# Designing a minibinder against biotin carboxyl carrier protein

The target is the biotin carboxyl carrier protein of acetyl-CoA carboxylase from the PVC group, possibly just one domain of it.

Target sequence: MAESPTGSSGEQPDPDNVRRIHRLVRMMQQYDLTAIDLVEGATKIRLRRRTEPALPAPPPPHPALPAPPPPAATLPGPSAAPAPPAPAEANGTFIESPMVGTFYQSGSPDAPAFVAVGMTIRPETTVCIIEAMKVFTEIPAGVSGKVAEILVQDKQPVEFGQPLFRVEQG

Starting binder: GIVETYINTVDIPFPDGTRARMRAVMRRADGGFSERAARRQMRRIARDAMAIFAEKIARADAPVRVRLRPERIRHRARHHQ

Every structure and binding outcome here comes from prediction, and none has been measured.

## Variant 1

The starting binder is the first parent sequence. Its M26 has no steady contact, R43 rests on target F160, and A58 hydrogen-bonds through the backbone to target K134. Does M26R + R43L + A58E weaken or strengthen the predicted association?

It strengthens it, and this variant becomes the parent sequence. L43 settles on target P98, R26 stays free, and E58 only grazes target K134. Leucine against a nonpolar proline ring is a plausible gain, though no substitution is tested alone.

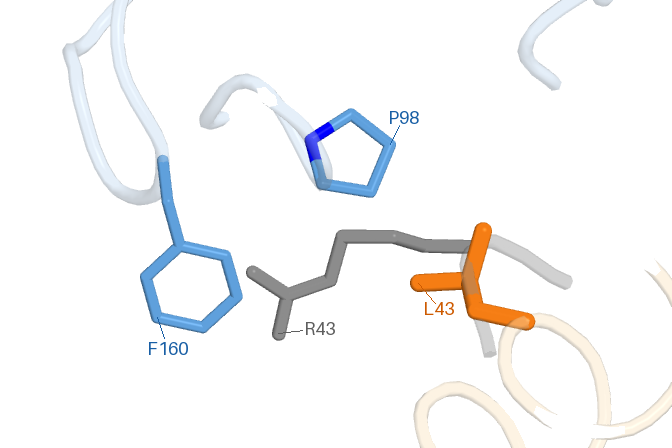
R43L near target P98 and F160, with the old side chain gray, the new one orange and target residues blue. Throughout, dashed lines are the polar contacts of just the one model drawn; the text follows the consensus of the predictions, so the two can differ.

## Variant 2

On the binder's second strand, A20 brushes target D37 and L38, while M22 meets target M27, L33 and I36. In the helix, I45 lies against target M27, Y31 and L33. What happens with A20R + M22F + I45Y?

Predicted binding decreases. R20 forms a salt bridge with target E40, F22 trades target L33 for L24 and L38, and Y45 loses target M27. The strand slips by two residues, so binder R21 pairs with target V39 instead of D37. The larger side chains may not fit the original alignment.

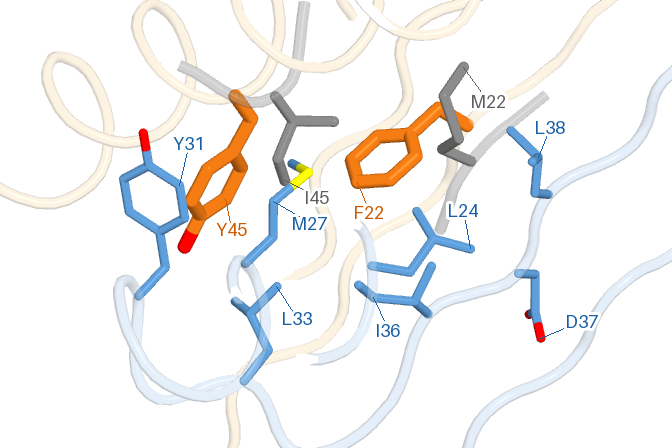
M22F + I45Y near target L24, M27, Y31, L33, I36 and L38, with the old binder laid onto the new pose.

## Variant 3

Binder R23 makes backbone hydrogen bonds with target T34 and A35, and D48 hydrogen-bonds to target Y31. Is R23K + D48W likely to reinforce the interaction?

No, it is predicted to undermine it. K23 keeps the strand pairing but drops one bond to target T34. W48 covers target M27, Y31 and L33 without the hydrogen bond, and the pose moves. Binder Q41 and I45 stop packing on target Y31, suggesting that tryptophan crowds its neighbors.

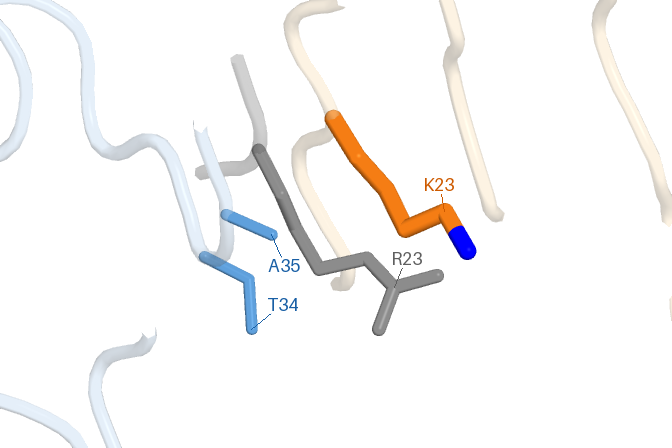
R23K beside target T34 and A35.

## Variant 4

Binder I45 touches target M27, Y31 and L33. On the third strand, R65 lies on target I129, hydrogen-bonds to the backbone of target G107 and forms a salt bridge with target E138. How is predicted binding affected by I45V + R65E?

Hardly at all, and the parent sequence stays. V45 no longer reaches target L33. E65 rests on target F136, close to the like charge of E138, and binder R67 also loses its bridge to E138. New contacts, including a salt bridge from binder R40 to target E96, may compensate.

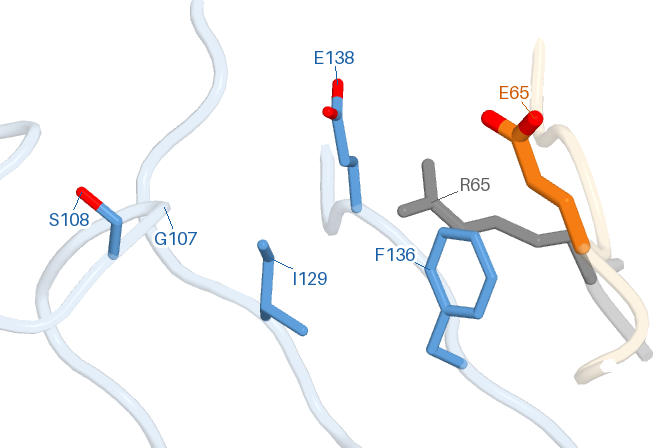
R65E among target G107, I129, F136 and E138.

## Variant 5

Binder Q41 lies against target Y31 and hydrogen-bonds to its backbone, while L68, on the third strand, sits on target T137 and P140. Is Q41M + L68Y an upgrade?

No, the prediction is a large downgrade. M41 still touches target Y31, but its side chain cannot make that hydrogen bond. Y68 keeps only target P140, perhaps because its ring fits less well than leucine. Either change could be responsible.

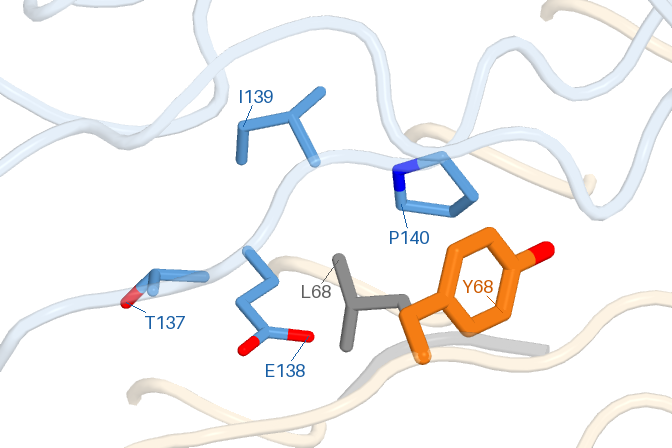
L68Y beside target T137 to P140.

## Variant 6

The binder's helix presses F53 against target R20, L24 and L38, whereas I73 has no lasting contact. Does F53Y + I73F weaken or strengthen the association?

Neither, by prediction, so it is not carried forward. Y53 keeps target R20 and L24 but loses L38, and F73 stays free. Binder K56 loses its salt bridge to target E40, while D48 gains contact with target M27. The added hydroxyl seems tolerable here.

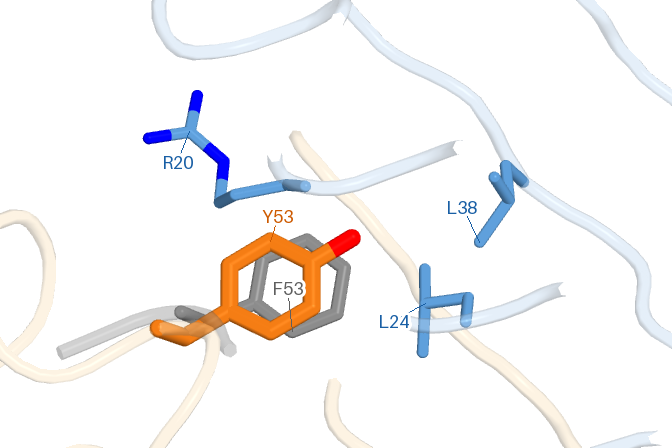
F53Y with target R20, L24 and L38.

## Variant 7

Binder Q41 both packs and hydrogen-bonds at target Y31, and the loop residue A62 has no steady partner. What happens if Q41H + A62E is introduced?

Predicted binding increases, making this the new parent sequence. H41 preserves both interactions, E62 remains free, and binder R39 gains a hydrogen bond to the backbone of target E96. Histidine may suit the site by combining a flat ring with a hydrogen-bond donor, but the contacts do not show which substitution helps.

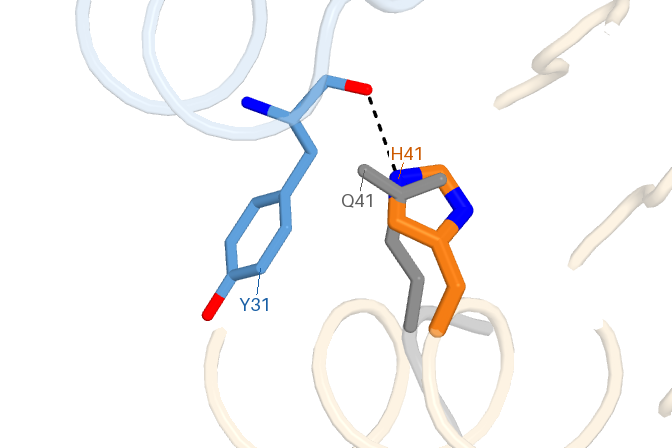
Q41H next to target Y31.

## Variant 8

Binder T18 leans on target E40, and R67 forms a salt bridge with target E138. Is the interaction likely to be reinforced by T18N + R67H?

No, it is likely undermined. N18 touches target V39 and E40 and hydrogen-bonds to the backbone of G41, while H67 touches target E138 without a salt bridge. The lost charge pair could matter, although variant 4 loses it with no net cost.

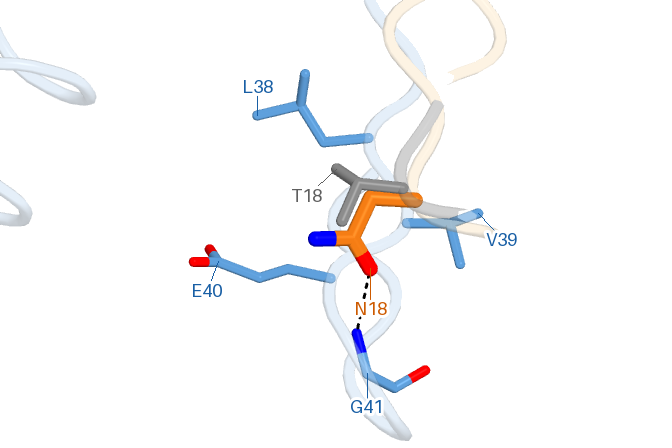
T18N alongside target L38 to G41.

## Variant 9

Binder M50 rests on target V135, F53 rests on target R20, L24 and L38, and R69 skims target E138. How is binding affected by M50L + F53Y + R69M?

Negatively, in the prediction. L50 keeps target V135, Y53 trades target L24 for a hydrogen bond to E40, and M69 has no steady contact. The second strand slips as in variant 2, which may outweigh the new bond. Since variant 6 tolerates F53Y, tyrosine alone is an insufficient explanation.

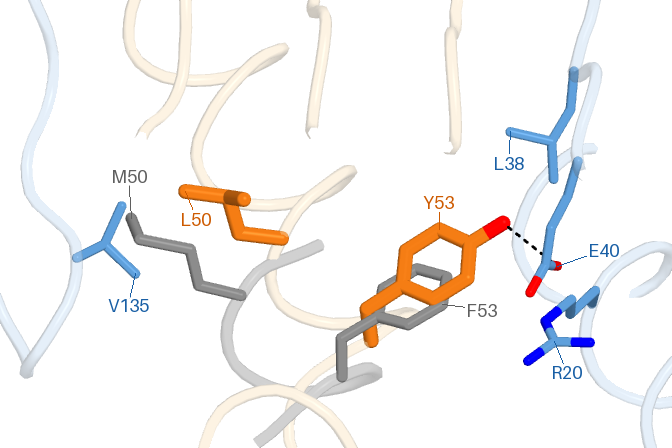
F53Y + M50L with target R20, L38, E40 and V135, the old binder laid onto the new pose.

## Variant 10

Binder R19 pairs backbones with target V39, A51 lightly meets target R23, and L68 sits on target T137 and P140. Is R19G + A51L + L68M an upgrade?

No, it is a steep predicted downgrade. G19 loses the pairing and the strand slips again, L51 still only grazes target R23, and M68 exchanges target T137 for I139. Flexible glycine may destabilize the strand, though losing L68 is also a suspect.

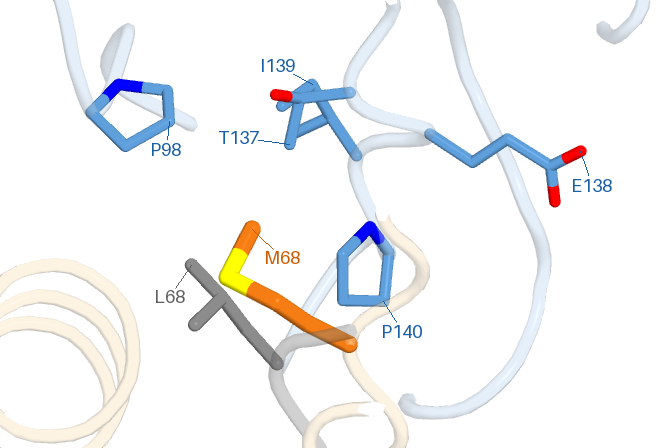
L68M near target P98 and T137 to P140.

## Variant 11

In the binder's helix, R36 forms a salt bridge with target E96 and I57 touches target V135. Does R36K + I57Y weaken or strengthen the predicted association?

It does neither, and the parent sequence stands. K36 keeps the bridge, as its positive charge allows. Y57 gives up target V135 for a backbone hydrogen bond to K134, and binder M50 also loses V135. Gains and losses appear to balance.

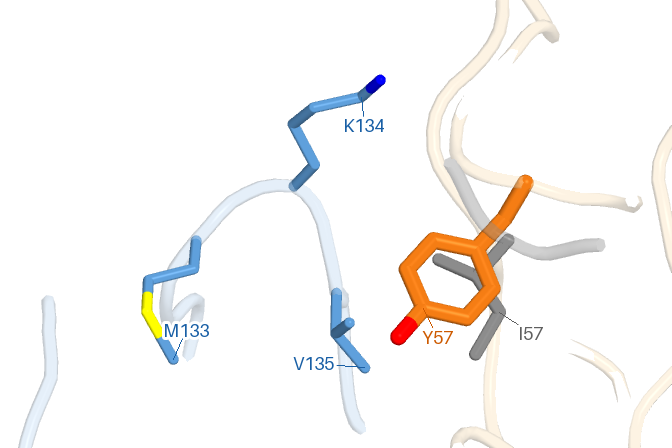
I57Y beside target M133, K134 and V135.

## Variant 12

Binder A20 makes only slight contact with target D37 and L38, and H80, near the chain's end, makes no steady contact. What does A20R + H80M do to binding?

Modelled binding decreases. R20 again forms a salt bridge with target E40, and the strand again slips by two residues. M80 remains free, so arginine is the likelier cause: both variants carrying it reach the acid while abandoning the original pairing.

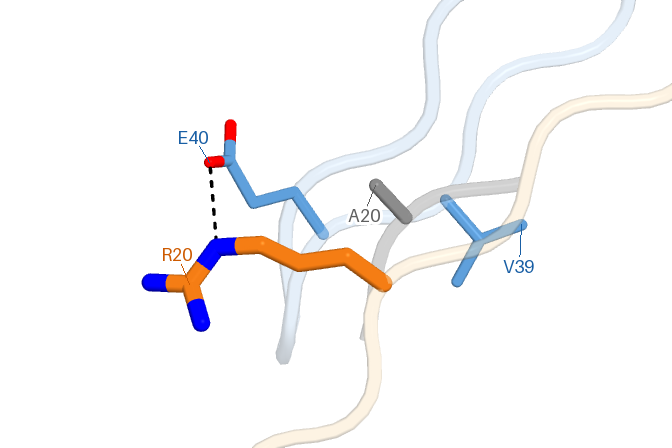
A20R near target V39 and E40, with the old binder laid onto the new pose.

## Variant 13

Binder A49 hardly reaches target M27, while I57 contacts target V135. Is A49F + I57V likely to reinforce the interaction?

Yes, it is likely reinforced, and this becomes the parent sequence. F49 lies against L24 and M27 on the target's helix, and V57 has no steady contact. The ring probably fills hydrophobic space that alanine leaves empty, though the two substitutions are not separated.

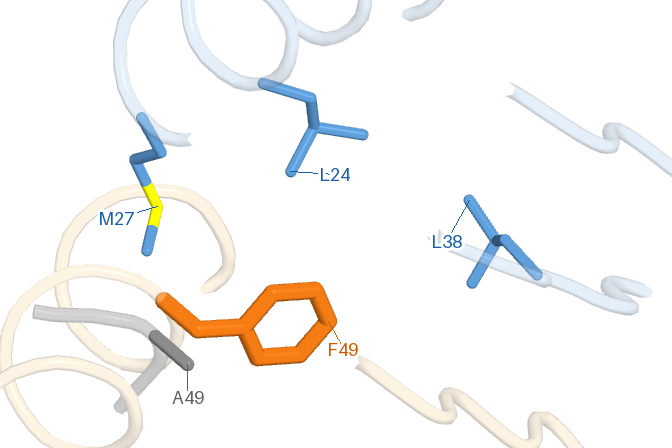
A49F with target L24, M27 and L38.

## Variant 14

Binder F53 meets target R20 and L38, A60 brushes target K134, and L68 rests on target T137 and P140. How is binding affected by F53Q + A60D + L68K?

Very negatively, by prediction. The binder cannot be placed reliably, so its new contacts are unknown. Replacing two hydrophobic side chains with polar or charged ones may remove support from both the helix and the third strand.

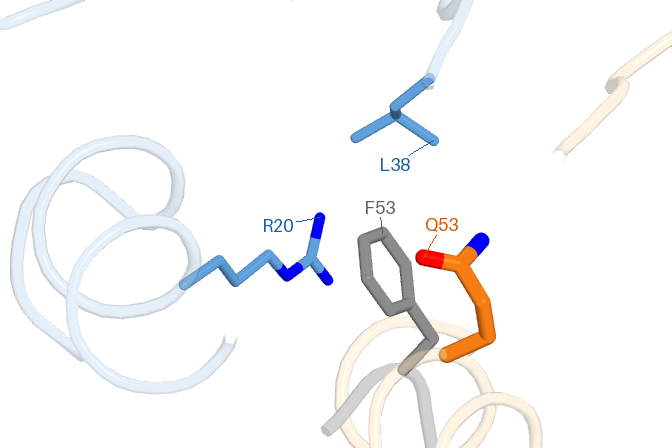
F53Q near target R20 and L38, with the variant laid onto the earlier design's pose.

## Variant 15

Binder R19 pairs with the backbone of target V39, M50 touches target V135, and F53 touches target R20 and L38. Is R19Y + M50K + F53Y an upgrade?

No, it is a major predicted downgrade. All three positions keep their partners, so the contacts do not explain it. One possibility is the cost of placing charged lysine against nonpolar target V135.

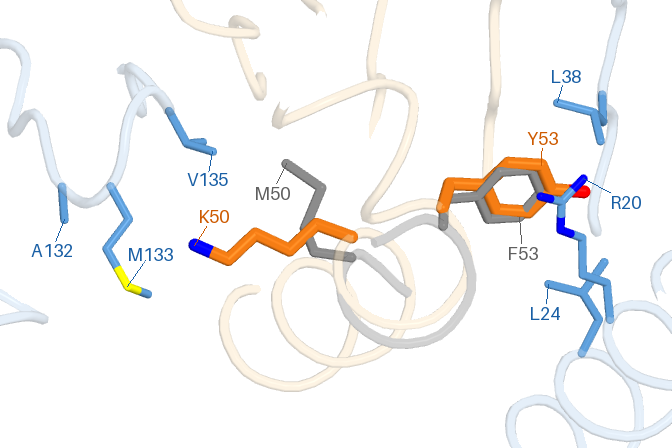
F53Y + M50K among target R20, L24, L38, M133 and V135.

## Variant 16

Binder A24 sits against target L33, and F49 spans target L24 and M27. Does A24I + F49I weaken or strengthen the predicted association?

It weakens it greatly. I24 keeps target L33, but I49 reaches only target M27. Binder R23 loses a hydrogen bond to target T34, and I52 loses target M27. Isoleucine may be too bulky at 24, too short at 49, or both.

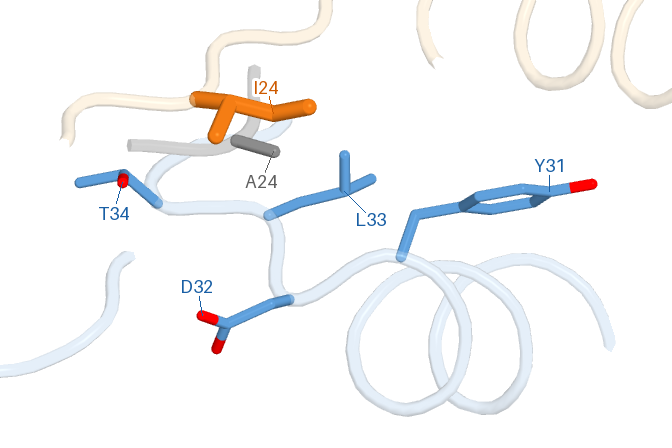
A24I beside target Y31 to T34.

## Which design comes out best?

Variant 13 does, carrying M26R + Q41H + R43L + A49F + I57V + A58E + A62E. Its interface is confidently modelled, and it is predicted to bind far better than the starting design.

Final binder: GIVETYINTVDIPFPDGTRARMRAVRRRADGGFSERAARRHMLRIARDFMAIFAEKVERADEPVRVRLRPERIRHRARHHQ

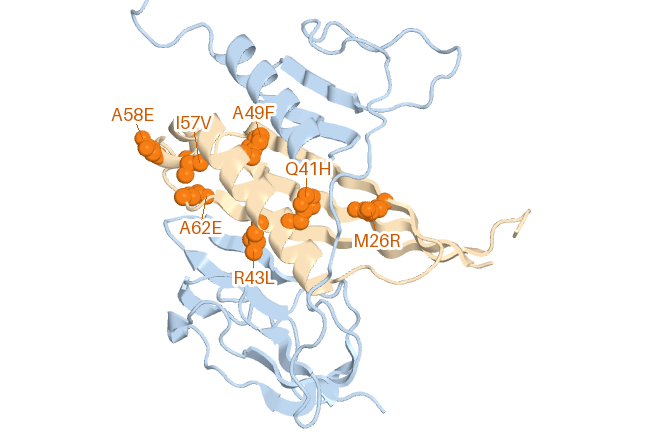
The final complex, with the target pale blue, the binder pale orange and side chains changed from the start as orange spheres.

## What does this target want from a binder?

The predictions favor two binder strands paired with the target's backbone: R19, R21 and R23 along target V39, D37, A35 and T34, and V64 and V66 along target K134, F136 and E138. Small residues at binder 20 and 24 appear to suit the first pairing.

They also favor a hydrophobic helix face, with binder I45, F49, I52 and F53 covering target L24, M27, Y31, L33 and L38. Binder L43 meets target P98, M50 meets target V135, and L68 meets target T137 and P140. Around target Y31, the best design has hydrogen-bonding side chains at binder 41 and 48. Its K56, R65 and R67 pair with target E40 and E138, though these bridges seem more negotiable.

The predictions disfavor arginine at binder 20 and any slip of that strand. Every variant replacing L68 fares far worse, and glycine at 19, tryptophan at 48, lysine at 50 and glutamine at 53 also warrant caution. Because substitutions always come in groups, these preferences remain inferences.